The target is an FMN-binding protein from Gammaproteobacteria.

Target sequence: MELAFGKEAEVALLPLFLTEAQRKAAERLARVKIDSSLFTFYVGKKDGKVMGYAAIETHTVRTKPETLLIVLKPGGKLRRIEVLAFHEPPEYQPPARWFVQLFDKPIEDLRLGGGVEGITGATLSARAALDSVRKVLAIYQVAVAGQDKK

Starting minibinder sequence: SVKENEEFIAKEEKIADVIAKEVKKSENEKKVSIILMLLRATILIFKNFVKQFGDSNPKIIKEFKKKIRQQRGIILFYLEENAQ

All structures and outcomes here are computed predictions, not measurements, and real binding may differ.

## Trial 1: A41I and F49T

In the starting design, the first baseline, binder residues A41 and F49 lie on helix 2 against target L13 and F17, respectively. With A41I and F49T, the binder is predicted to bind more loosely. The variant cannot be placed reliably, so crowding at position 41 and the loss of an aromatic contact are only possible explanations.

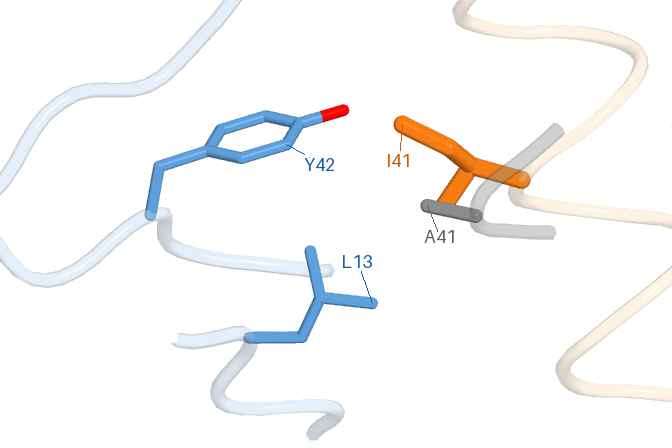
A41I beside target L13 and Y42, with the old side chain gray, the new one orange and target residues blue. These views use one predicted model apiece and draw its polar contacts as dashes; the discussion ignores those that don't recur across predictions.

## Trial 2: K59N, E63F and F77M

On binder helix 3, K59 grazes target E20, E63 hydrogen-bonds to target S36 and S37, and F77 rests against target K64, P65 and H87. On the model's reading, these mutations are a large loss for binding. No dependable pose emerges, although a phenylalanine side chain cannot supply the hydrogen bonds of E63, which may contribute.

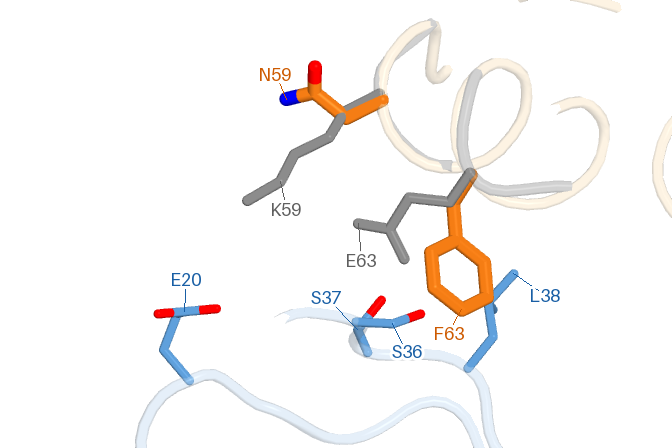
E63F and K59N, laid onto the earlier design's pose, near target E20, S36, S37 and L38.

## Trial 3: E63Q

E63Q alone alters the binder glutamate that bonds to those loop serines and touches target L38. After this mutation, the binder is expected to bind about as before. Glutamine retains the bonds to target S37 but not S36, suggesting that the charge is dispensable. The baseline stands.

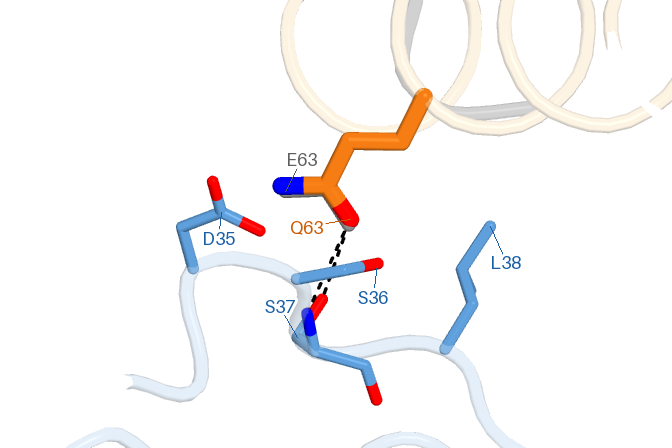
E63Q beside target D35, S36, S37 and L38.

## Trial 4: L38H

The binder's own L38, on helix 2, lies against target strand residues Y42 and I56, with a backbone hydrogen bond to Y42. With L38H, predicted binding is far tighter, and the variant becomes the baseline. Histidine keeps both neighbors and bonds to target Y42 through its side chain. A ring that both packs and hydrogen-bonds probably suits this tyrosine, outweighing the bonds lost from binder Y78 and E81.

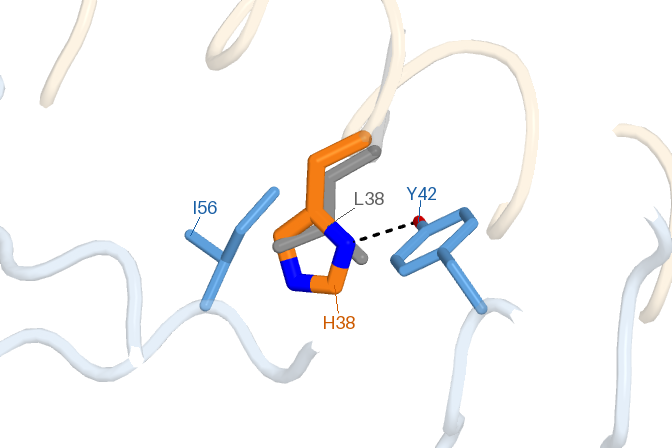
L38H beside target Y42 and I56.

## Trial 5: I35T, A41L and F64L

Binder I35 touches target T67 and L84, A41 meets target L13 and Y42, and F64 covers target F17 and L38. The mutations amount to a large computed loss for binding. The variant's placement is uncertain, but leucine may be too bulky at position 41, as isoleucine may be in trial 1.

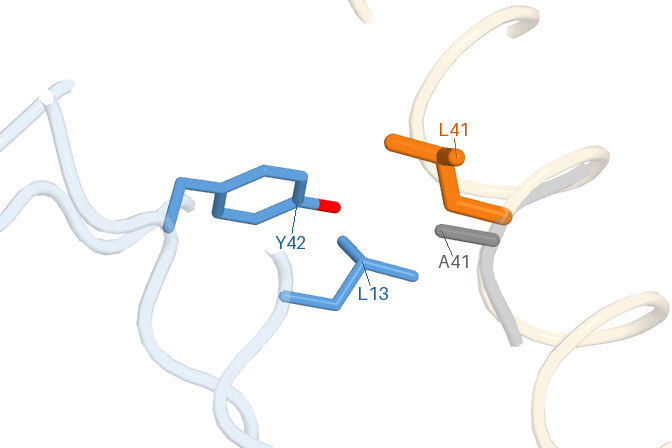
A41L beside target L13 and Y42.

## Trial 6: V32Y and Q70K

Neither V32, on binder helix 2, nor Q70, on helix 3, contacts the target consistently. After V32Y and Q70K, the binder is expected to bind more tightly, and both enter the baseline. Y32 hydrogen-bonds to target H87, and binder Y78 regains its hold on target P65 and T67. Because K70 finds no lasting partner, the longer, polar tyrosine is the likelier contributor, though it is not tested alone.

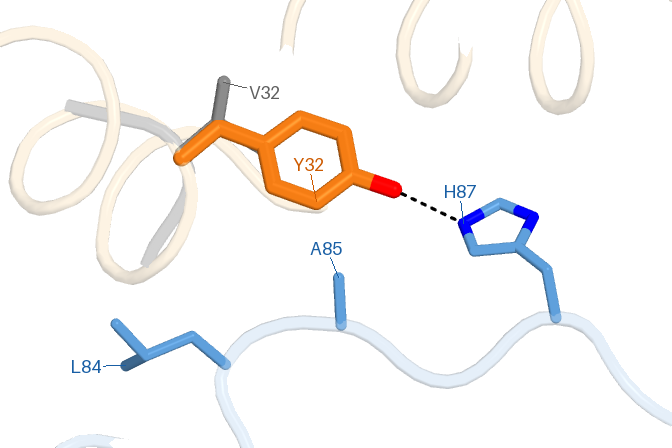
V32Y beside target L84, A85 and H87.

## Trial 7: Y32F, I34R and Y78Q

Binder Y32 bonds to target H87, I34 sits among target L3, I56 and L84, and Y78 bonds to target T67 while touching P65, A85 and H87. With all three replaced, modelled binding is far looser. F32 lacks the bonding hydroxyl, R34 loses target I56, and Q78 loses target P65 and T67. Both the missing bonds and a charge in a hydrophobic patch plausibly contribute.

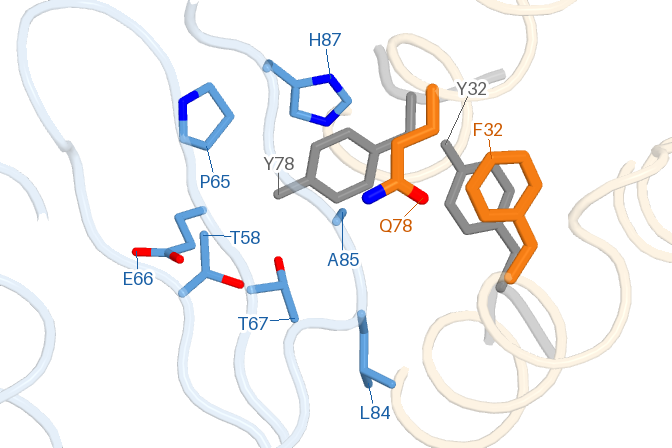
Y78Q and Y32F near target P65, T67, L84, A85 and H87.

## Trial 8: K31S and A41S

Binder K31 bonds to the backbone of target V83 and touches L84, while A41 faces target L13 and Y42. In the prediction, the paired serines make little difference to binding, and the baseline stays. S31 bonds to the backbone of target L84 instead, and S41 keeps alanine's neighbors, presumably because it is nearly as small.

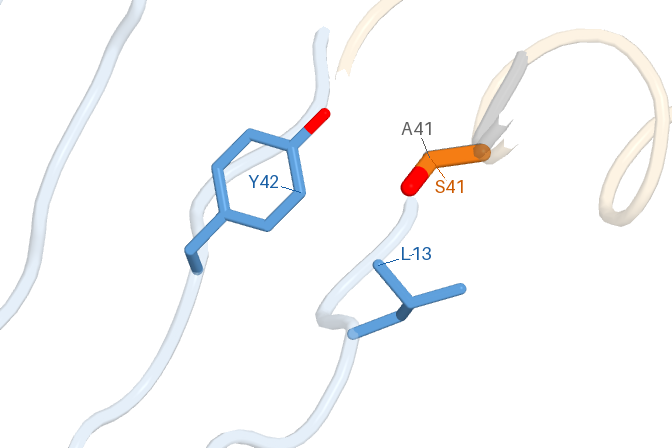
A41S beside target L13 and Y42.

## Trial 9: H38Y and E63N

Binder H38 hydrogen-bonds to target Y42, and E63 to target S36 and S37. After H38Y and E63N, the binder is expected to bind more loosely. Y38 stops packing against target Y42, leaving only a backbone bond, and N63 loses the serines. Asparagine may be too short to reach where glutamine can, but either mutation could explain the decline.

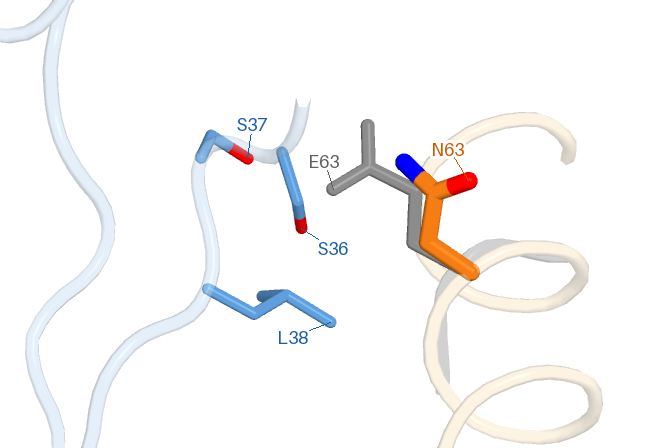
E63N beside target S36, S37 and L38.

## Trial 10: I34E, F49L and Y78L

Binder I34 occupies the patch at target L3, I56 and L84, F49 meets target F17, and Y78 bonds to target T67. Together these mutations are a predicted loss for binding. E34 bonds to the target backbone from M1 to L3 but leaves I56, L49 still touches target F17, and L78 loses target P65 and T67. The new bonds apparently cannot repay the lost packing and tyrosine hydroxyl.

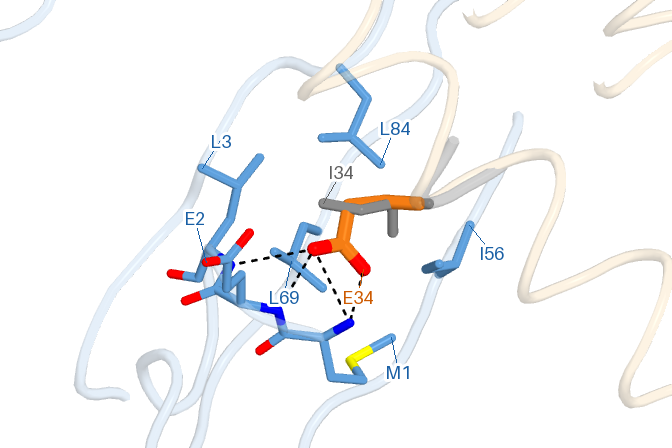
I34E among target M1, E2, L3, I56, L69 and L84.

## Trial 11: I74A and E81V

On binder helix 3, I74 touches target T58 and E81 touches target H87. With I74A and E81V, computed binding is much like that of the baseline, which is retained. Both smaller side chains only brush the target, while binder K70 now engages target T58, perhaps compensating.

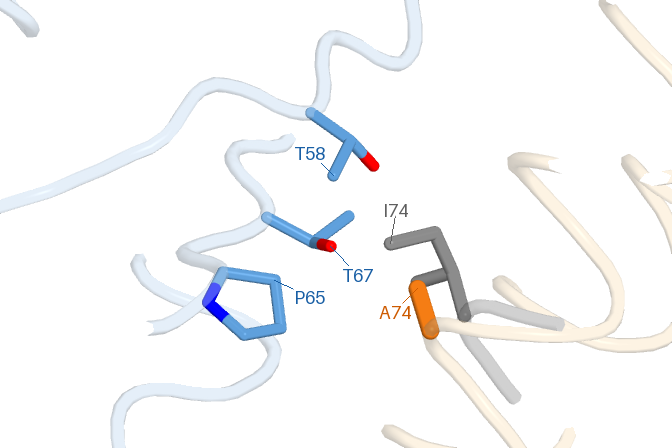
I74A beside target T58, P65 and T67.

## Trial 12: Y32Q, I34V and E81T

Binder Y32 and E81 both contact target H87, and I34 lies against target L3, I56 and L84. The model treats these mutations as roughly neutral for binding, and none is kept. Q32 loses the bond to target H87, but T81 forms one, possibly offsetting it. V34 gives up target L3 while preserving the other hydrophobic contacts.

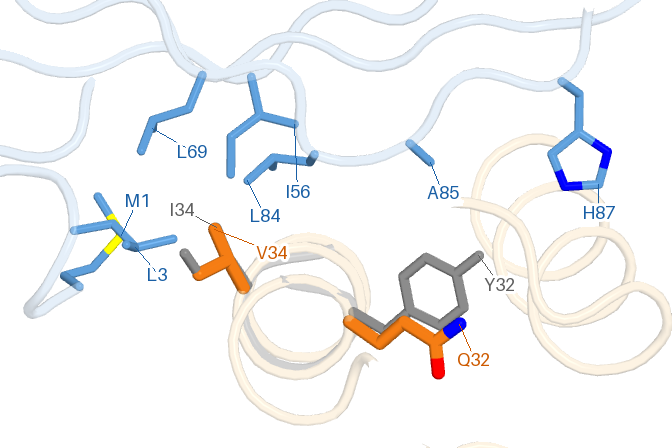
I34V and Y32Q near target L3, I56, L84 and H87.

## Trial 13: K31A, H38M and A41L

Binder K31 bonds to the backbone of target V83, H38 bonds to target Y42, and A41 adjoins target L13 and Y42. After these mutations, the binder is expected to bind far more loosely. Those hydrogen bonds disappear, and binder M37 also loses target Y42. L41 keeps its neighbors, but its bulk may compound the loss of histidine.

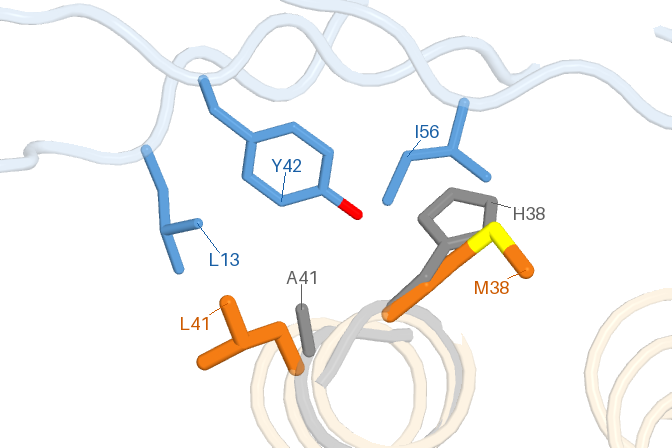
H38M and A41L beside target L13, Y42 and I56.

## Trial 14: A41S, I74D and N82D

Binder A41 faces target L13 and Y42, I74 touches target T58, and N82 grazes target H87. With these mutations, the binder is predicted to bind more tightly, and all three join the baseline. S41 keeps its contacts, D74 scarcely reaches the target, D82 hydrogen-bonds to target H87, and binder E81 gains a salt bridge to target K64. Since A41S belongs to a neutral pair in trial 8, the added acidity of helix 3 seems the likelier cause.

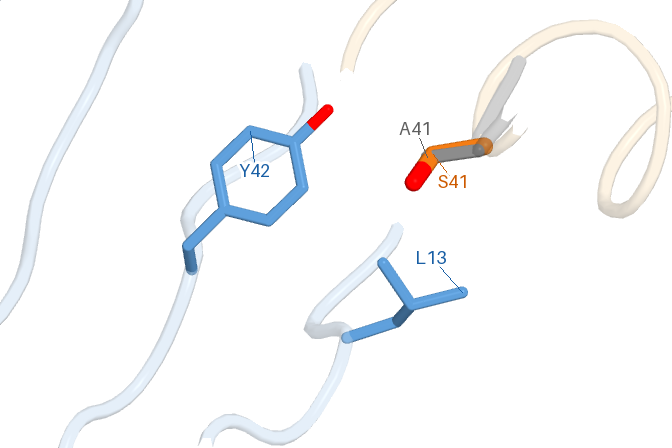
A41S with target L13 and Y42.

## Trial 15: M37F

Binder M37, on helix 2, rests against target M1 and Y42. By the model's account, M37F is about neutral for binding, so it is not adopted. The ring adds contact with target V11 while binder I34 loses target I56, which may be an even exchange.

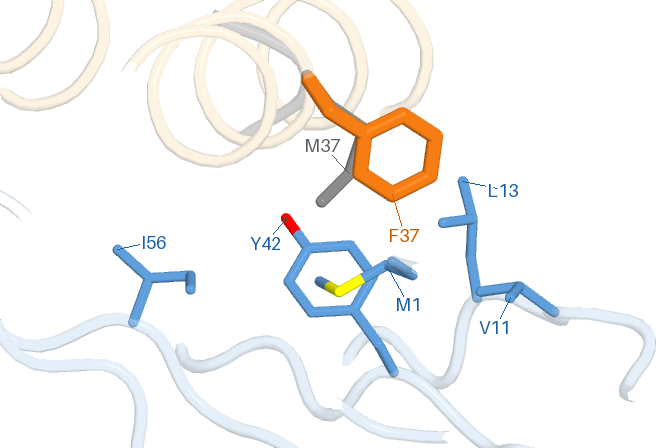
M37F among target M1, V11, L13, Y42 and I56.

## Trial 16: I34V, F64A and E81L

Binder I34 touches target M1, L3, I56 and L84, F64 covers target F17 and L38, and E81 pairs with target K64. After these mutations, the binder is expected to bind much as before, and the baseline stands. V34 keeps only target I56 and L84, A64 nearly loses contact, and L81 cannot form the salt bridge. New contacts elsewhere, including a salt bridge from binder K59 to target E20, may compensate.

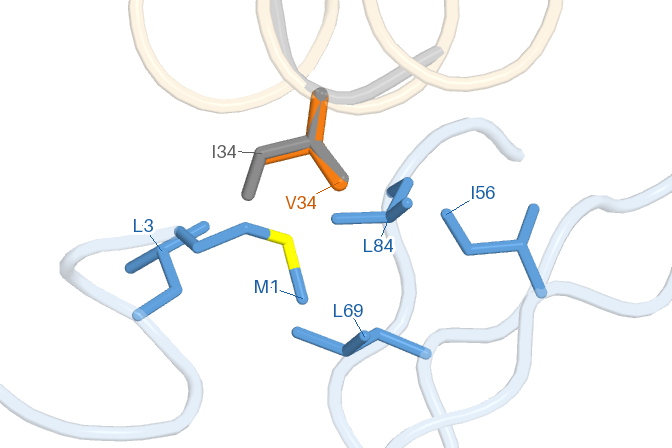
I34V among target M1, L3, I56, L69 and L84.

## What the predictions favor

The best design is that of trial 14. It carries V32Y, L38H, A41S, Q70K, I74D and N82D, has a confidently modelled interface, and is predicted to bind far more tightly than the start.

Its sequence is: SVKENEEFIAKEEKIADVIAKEVKKSENEKKYSIILMHLRSTILIFKNFVKQFGDSNPKIIKEFKKKIRKQRGDILFYLEEDAQ

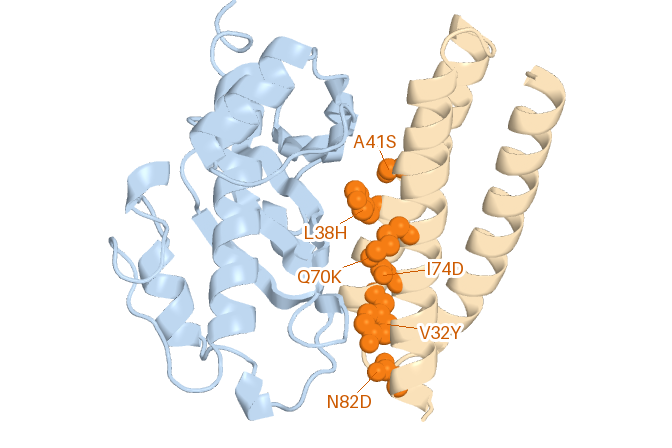
The final complex, with the target pale blue, the binder pale orange and side chains that differ from the start as orange spheres.

On binder helix 2, the predictions most clearly favor histidine at position 38, packing against and bonding to target Y42. Combined mutations suggest a small residue at 41 and isoleucine or valine at 34. On helix 3, the predictions favor glutamate or glutamine at 63 for target S37, tyrosine at 78 for target P65 and T67, and acidic residues near target K64 and H87. Binder positions 32, 81 and 82 can each offer that histidine a hydrogen bond, while 64 and 74 appear tolerant of change.

The predictions disfavor bulk at binder position 41, charge at 34, asparagine or phenylalanine at 63, and replacement of H38, F49 or Y78, although each of these cautions rests on variants with more than one mutation.